Minibinder replacements against a HEPN AbiU2-like domain-containing protein

The target was a HEPN AbiU2-like domain-containing protein from unclassified Elusimicrobiota, possibly one domain of the full protein.

Target sequence: MSIDKITEVAVSLYAIAHSQITHIIDFIDKICKKDFEEHIEFGKAKRNKIGLEFMFFFLHITHRMAIRMLKEETAWELKEEQKKIFMNHTMSSLIEDLEYKRKEFEIALELMLNERQLEYTKYKEFPMKDEGLKDTLLWEFGKHISEAAGYPMNIRLIMGACEEAFTFIDAINWKEWFNKFKK

Starting binder: ESWAARNLRRLIAKTGGNAEIAGALAKIYRFFFESDEEYERFLASLPEDTRRGILAELREFDAH

Predicted starting complex, target first:
């Protein structure tokens, strides 16, 4: 497997997820407008929070799909490449001088990412037959979205986030992307 | 306590007293606070030594 193929897939999947950030934020905002009479349209801070939680979730889901469908070594190489893309993109958005204290920013971003990744490792992706959504990766993502939106543990927001995330994951042709690595 | 404040406090604790990393975290998290007033109140709530270290780092970032 060439490194060029890993980078191509990592960039493409990152771009696909990044293109969905506005959609997921607006979807959550719409639910809030319907459910909360005094809801004010999300400002920059809430949009940043929800976008960050979505990217943490997507990076985790991509790794789970890769572990399932690729050689373990390749799945970990993809994860490391996606982490680099996330960190570089995030730093370029936040820092004018990318070389000033670069190591400290990289460590800080890695702490943020790793904390959520370790949390997500505890959960199944989807409910088992006849089980509810609780204690699943989707449910935990929904809880983080609900909290980031300012309405912690709101069932309607949790369920909406779960459904939207599932729809998005299901729409990605993971097999087609990962077949670029096989052979 | 808000999402931003709770998460930043937990992350700062994980720095083990490294003011440069804690300062970087605070710089990044500025984008997640709803207002400058909330952000300043959060910084004021930190233990004195931690707050001084972070503020010094934030001043360095602003000067650079």
């Amino acid at each position: 497997m060439s490194i060029d193929k890993i980078t191509e897939v990592a960039v493409s999947l990152y771009a696909i997820a990044h293109s969905q950030i506005t959609h997921i934020i607006d979807f959550i905002d719409k639910i809030c407008k319907k459910d909360f009479e005094e809801h004010i349209e999300f400002g920059k801070a809430k949009r940043n929070k929800i976008g960050l939680e979505f990217m943490f979730f997507f990076l985790h889901i991509t790794h789970r799909m890769a572990i399932r469908m690729l050689k373990e070594e390749t799945a970990w190489e993809l994860k490391e490449e996606q982490k680099k893309i996330f960190m570089n993109h995030t730093m370029s958005s936040l820092i004018e001088d990318l070389e000033y204290k670069r190591k400290e920013f990289e460590i800080a971003l890695e702490l943020m990412l790793n904390e959520r990744q370790l949390e997500y490792t505890k959960y199944k992706e989807f409910p088992m037959k006849d089980e509810g959504l609780k204690d699943t990766l989707l449910w935990e993502f929904g809880k983080h979205i609900s909290e980031a939106a300012g309405y912690p543990m709101n069932i309607r927001l949790i369920m909406g986030a779960c459904e939207e995330a599932f729809t998005f994951i299901d729409a990605i042709n993971w097999k087609e992307w990962f077949n670029k690595f096989k052979k | 306590e808000s999402w931003a404040a709770r998460n930043l406090r937990r992350l700062i604790a994980k720095t083990g007293g490294n003011a440069e990393i804690a300062g970087a975290l605070a710089k990044i998290y500025r984008f997640f606070f709803e207002s400058d007033e909330e952000y300043e109140r959060f910084l004021a709530s930190l233990p004195e030594d931690t707050r001084r270290g972070i503020l010094a780092e934030l001043r360095e970032f602003d000067a650079h």

All structures and effects on binding described here were predicted by computer, not measured in a laboratory.

Mutant 1. The prediction placed L11R far below the starting design. Leu11, in the binder's first helix, had rested against the target's Leu111 and Met112. With arginine, no reliable bound arrangement emerged, probably because a long, charged side chain could not reproduce leucine's fit on that nonpolar patch.

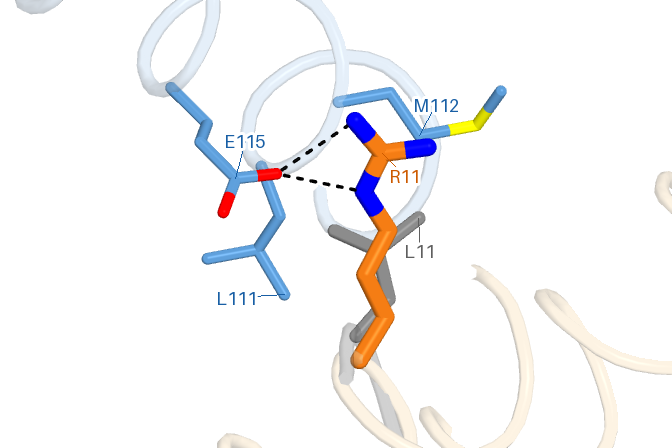
L11R near target Leu111, Met112 and Glu115, with the old side chain gray, the new one orange and target residues blue. Throughout, dashed lines are the polar contacts of just the one model drawn; the description keeps to bonds found in a majority of the models.

Mutant 2. Following I21M, the target was expected to be bound much more weakly than by the working design, still the starting sequence. Ile21, in the second helix, had touched target Glu104, Ile107 and Ala108. The mutant's placement was uncertain. Methionine is also nonpolar, so the loss may reflect a need for isoleucine's stiffer, branched shape.

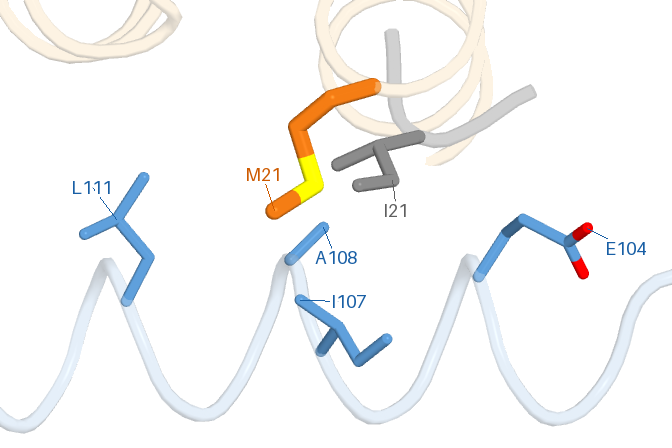
I21M beside target Glu104, Ile107, Ala108 and Leu111.

Mutant 3. According to the prediction, L25A made the binder far worse at holding the target. Leu25, in the second helix, had covered target Ala108 and Met112. Alanine gave no dependable complex, and its lone methyl group was presumably too short to fill that space.

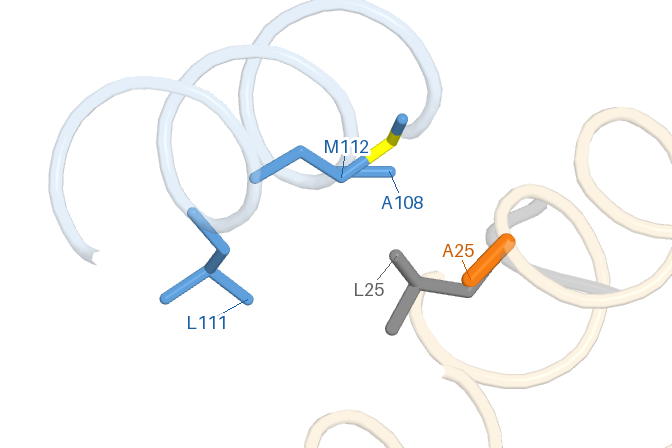
L25A overlaid on the earlier design's pose, with target Ala108, Leu111 and Met112.

Mutant 4. The sequence containing L11I was predicted to bind much more loosely, and it could not be docked with confidence. Isoleucine matches leucine in size but branches nearer the backbone. The contact with target Leu111 and Met112 therefore seemed to depend on shape as well as nonpolar character.

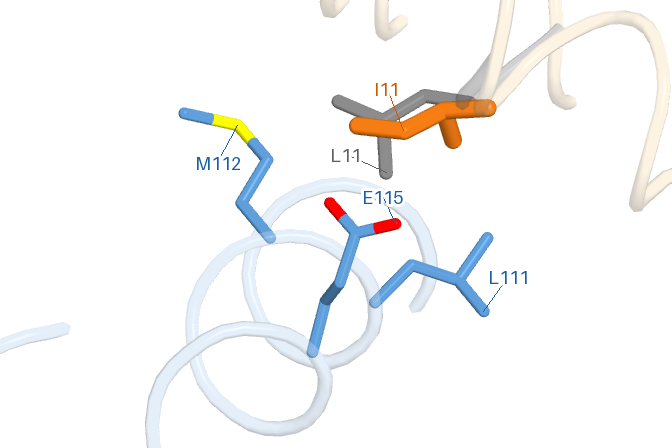
L11I superimposed on the earlier design's pose, with target Leu111, Met112 and Glu115.

Mutant 5. Modelling put L25Y well beneath the working design, with no trustworthy binding position. The replacement put a large ring and a hydroxyl where leucine had met target Ala108 and Met112. Together with the alanine result, this suggested a space closely matched to leucine.

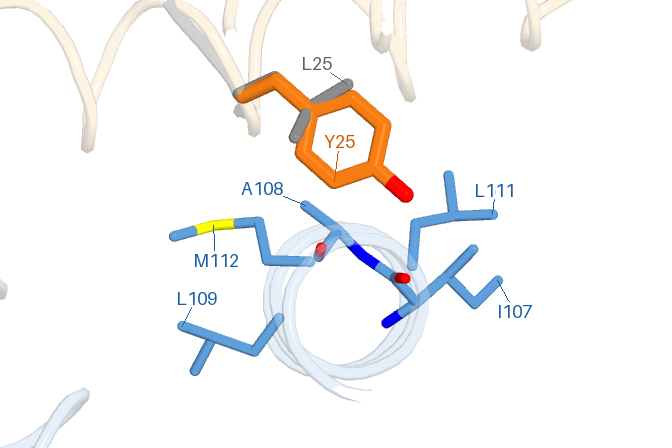
L25Y laid onto the earlier design's pose, with target Ile107, Ala108, Leu109, Leu111 and Met112.

Mutant 6. After Y29F, predicted binding was far weaker. Both tyrosine and phenylalanine at this second-helix position lay against target Met112, so the contacts did not explain the loss. The only chemical difference was the missing hydroxyl.

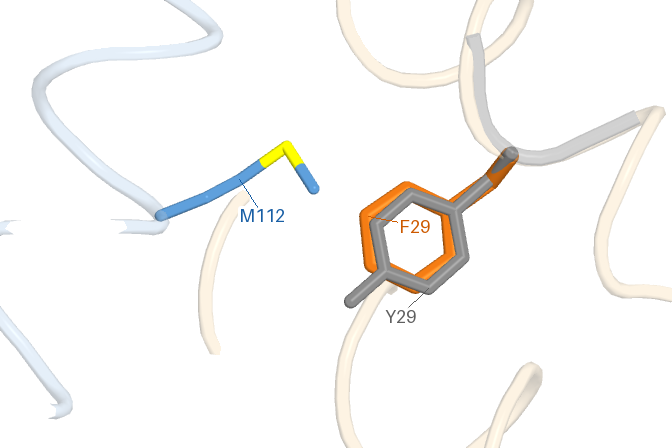
Y29F next to target Met112.

Mutant 7. In the model, L11A left the binder much less able to hold the target, and no clear bound arrangement was found. Trimming leucine to a methyl group likely removed most of the nonpolar surface offered to target Leu111 and Met112.

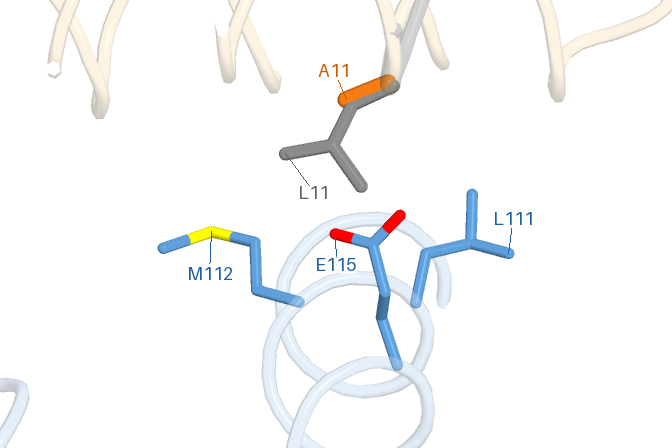
L11A overlaid on the earlier design's pose, with target Leu111, Met112 and Glu115.

Mutant 8. The binder carrying E34R had a far looser predicted grip. Glu34, in the loop after the second helix, had formed salt bridges with target Lys46 and Lys49. Arginine gave no reliable complex, plausibly because it removed that attraction and brought a positive charge toward the lysines.

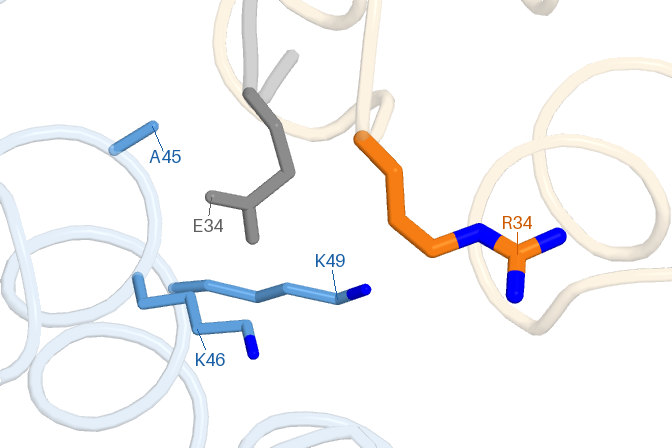
E34R near target Ala45, Lys46 and Lys49.

Mutant 9. The prediction ranked E20A above the working design. Glu20, in the second helix, had made a salt bridge with target Lys101 but also sat against the like-charged target Glu104. Alanine still touched Glu104, although the binder's Ala24 no longer did. Relief from repulsion apparently outweighed the lost salt bridge, and E20A was carried forward.

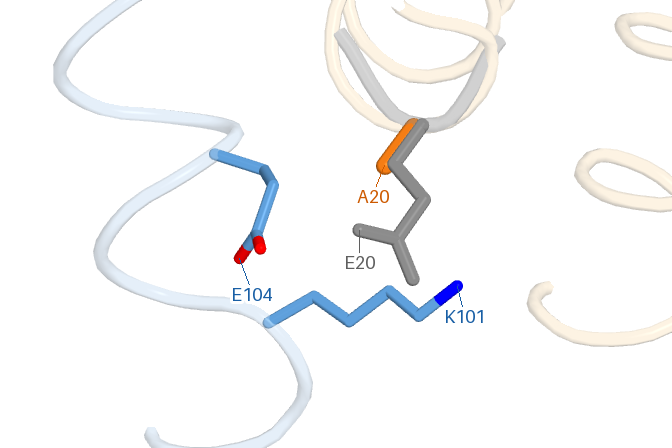
E20A beside target Lys101 and Glu104.

Mutant 10. With F31N added, the target was expected to be bound better than with E20A alone. Phe31, late in the second helix, had touched target Leu94 and hydrogen-bonded through its backbone to target Asn48. Asparagine kept both interactions and added a hydrogen bond to the backbone of Leu94, a likely source of the gain. Elsewhere, contact with target Glu104 passed from the binder's Ala20 to its Ile21 and Ala24, and binder Ile28 lost touch with Leu94. F31N joined the working design.

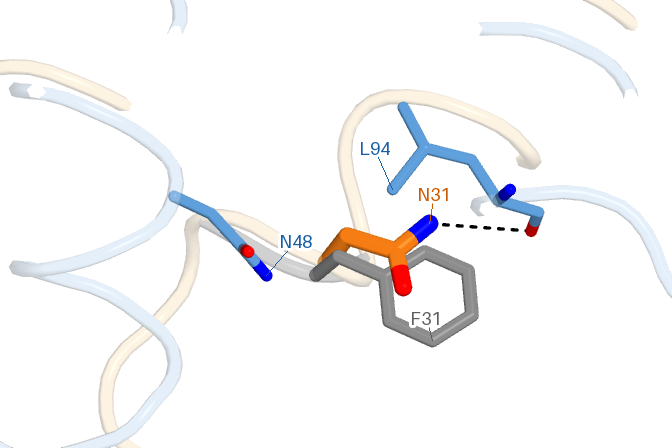
F31N with target Asn48 and Leu94.

Mutant 11. By the prediction, E34Y greatly weakened the binder's hold. Tyrosine made no lasting target contact in place of the salt bridges to Lys46 and Lys49, and binder Asn31 lost both its hydrogen bonds. New contacts from binder Leu11 and Lys14 to target Glu115 did not compensate. Since a neutral residue fared badly too, the negative charge itself appeared to matter.

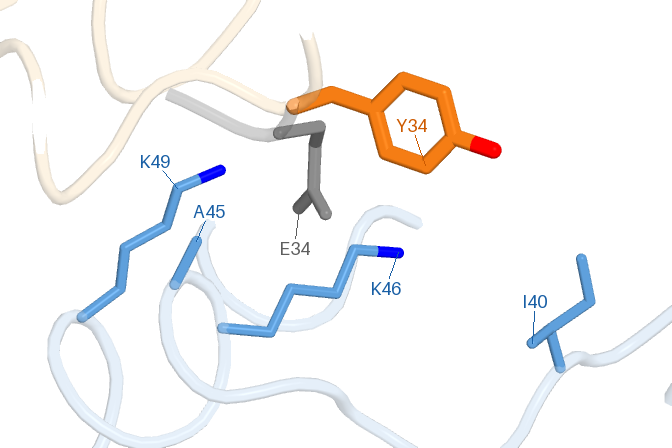
E34Y near target Ile40, Ala45, Lys46 and Lys49.

Mutant 12. The sequence containing A24L was modelled as binding far less tightly. Leucine touched target Glu104 and Phe105, as alanine had from this second-helix position. However, binder Lys27 left Phe105 and binder Asn31 lost its hydrogen bonds, suggesting that the added bulk displaced the helix. The first helix gained hydrogen bonds to target Glu53 and Arg116 and a contact with Glu115, which were evidently not enough.

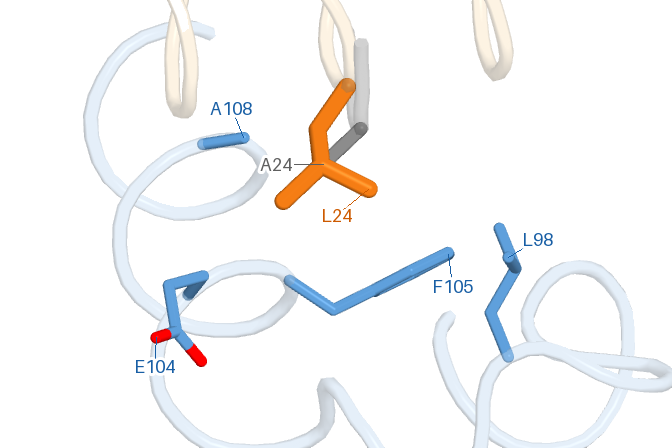
A24L among target Leu98, Glu104, Phe105 and Ala108.

Mutant 13. The calculation placed E1M about level with the working design. Neither glutamate nor methionine at the binder's N-terminus made steady contact with the target. Binder Arg10 came near the like-charged target Arg116 without evident cost. The replacement was not kept.

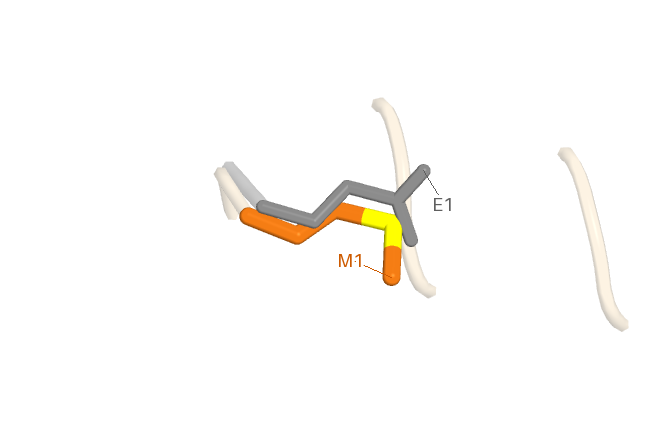
E1M, with no target residue close enough to be drawn.

Mutant 14. Following L11K, the target was expected to be bound worse than by the working design. Lysine kept the contact with target Met112 and formed a salt bridge with Glu115, but lost Leu111, while binder Ile28 gained a contact with target Ala108. The drop was smaller than for the other Leu11 replacements, perhaps because this flexible chain partly made up for leucine's fit.

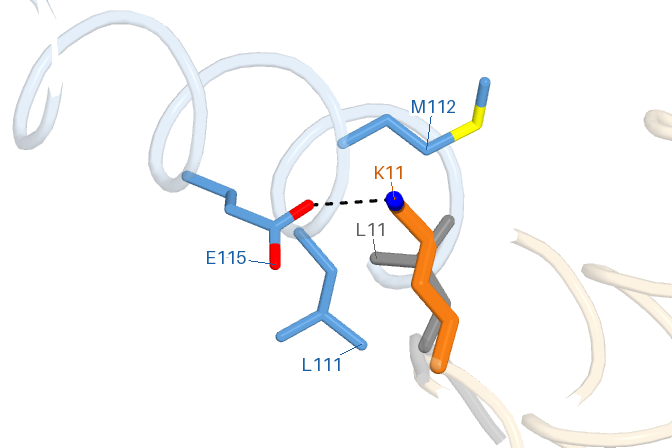
L11K beside target Leu111, Met112 and Glu115.

Mutant 15. According to the model, A24F made the binder far poorer at holding the target, and its placement was uncertain. Alanine had sat directly against target Glu104 and Phe105. As with leucine, there was probably no room for a large side chain.

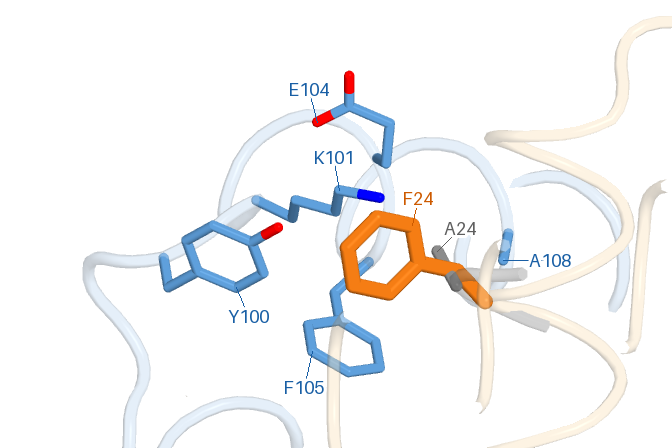
A24F among target Tyr100, Lys101, Glu104, Phe105 and Ala108.

Mutant 16. The sequence containing A13P was predicted to bind more tightly. Neither residue at this first-helix position made steady target contact. Elsewhere, binder Trp3 gained a hydrogen bond to target Glu53 and binder Leu11 reached Glu115, while binder Arg10 neared target Arg116 and binder Ile21 left Glu104. Proline often bends a helix and may have repositioned this one, but the contacts did not establish the cause. A13P was retained.

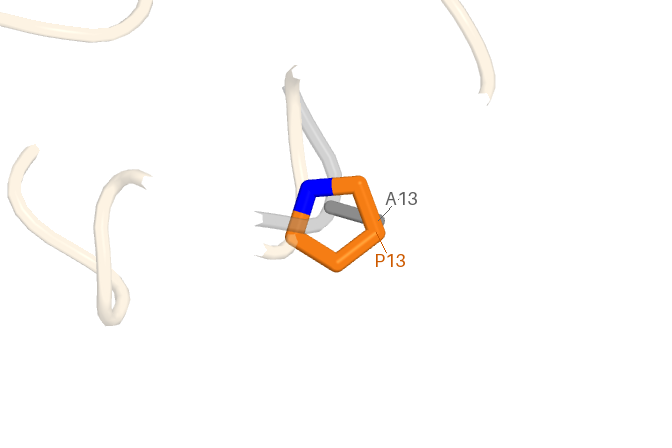
A13P, with no target residue near enough to be shown.

Mutant 17. The prediction set L25F far below the working design. Phenylalanine kept leucine's contacts with target Ala108 and Met112 and added Leu111. However, binder Leu11 lost target Met112 and Glu115, and binder Trp3 lost its hydrogen bond to Glu53. The ring seemingly crowded out the first helix, again pointing to a space sized for leucine.

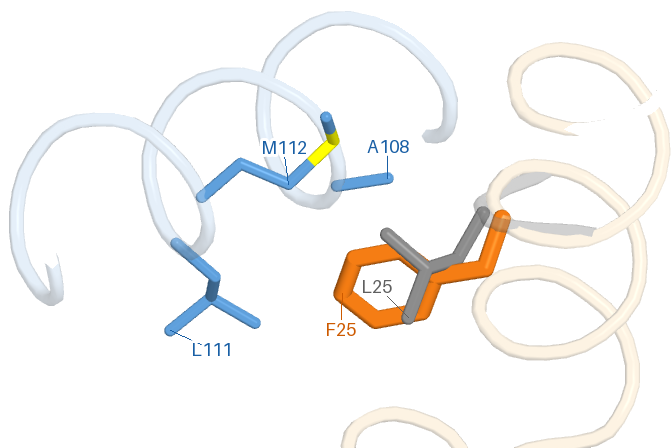
L25F with target Ala108, Leu111 and Met112.

The best design combined A13P, E20A and F31N. It had a confidently modelled interface and was predicted to bind far better than the starting design.

Final binder: ESWAARNLRRLIPKTGGNAAIAGALAKIYRNFFESDEEYERFLASLPEDTRRGILAELREFDAH

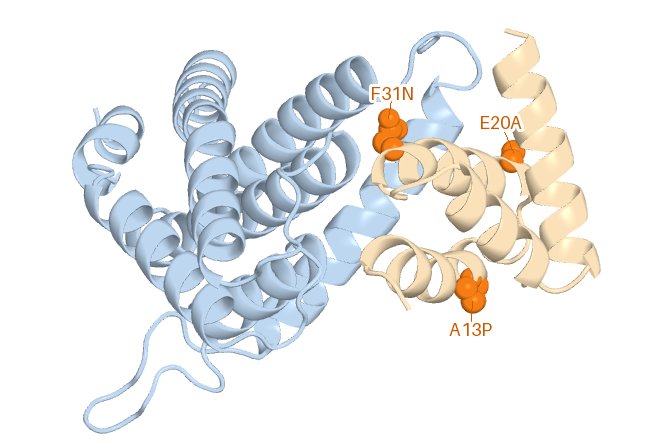
The final complex, with the target pale blue, the binder pale orange and side chains that differ from the start as orange spheres.

The predictions favored a closely fitted nonpolar core on the target's helix from Glu104 to Met112. On the binder, this meant leucine at 11 and 25, isoleucine at 21, tyrosine at 29 and a small residue, alanine, at 24. Around that core, they favored an acid at 34 for the target's Lys46 and Lys49, neutral alanine at 20 beside target Glu104, and asparagine at 31 to bond with the backbone of target Leu94. Proline at 13 appeared to help indirectly.

Other binder residues contributed to the modelled interface but were never varied. Trp3, Ile28, Phe32 and Phe61 supplied large nonpolar surfaces, and Arg6, Lys14 and Glu57 paired with target Glu147, Glu115 and Lys101, respectively.

The predictions argued against added bulk at binder positions 24 and 25, trimming either core leucine, charge at 11, an acid at 20 and loss of the acid at 34. Even conservative replacements at 11, 21 and 29 were predicted to cost a great deal.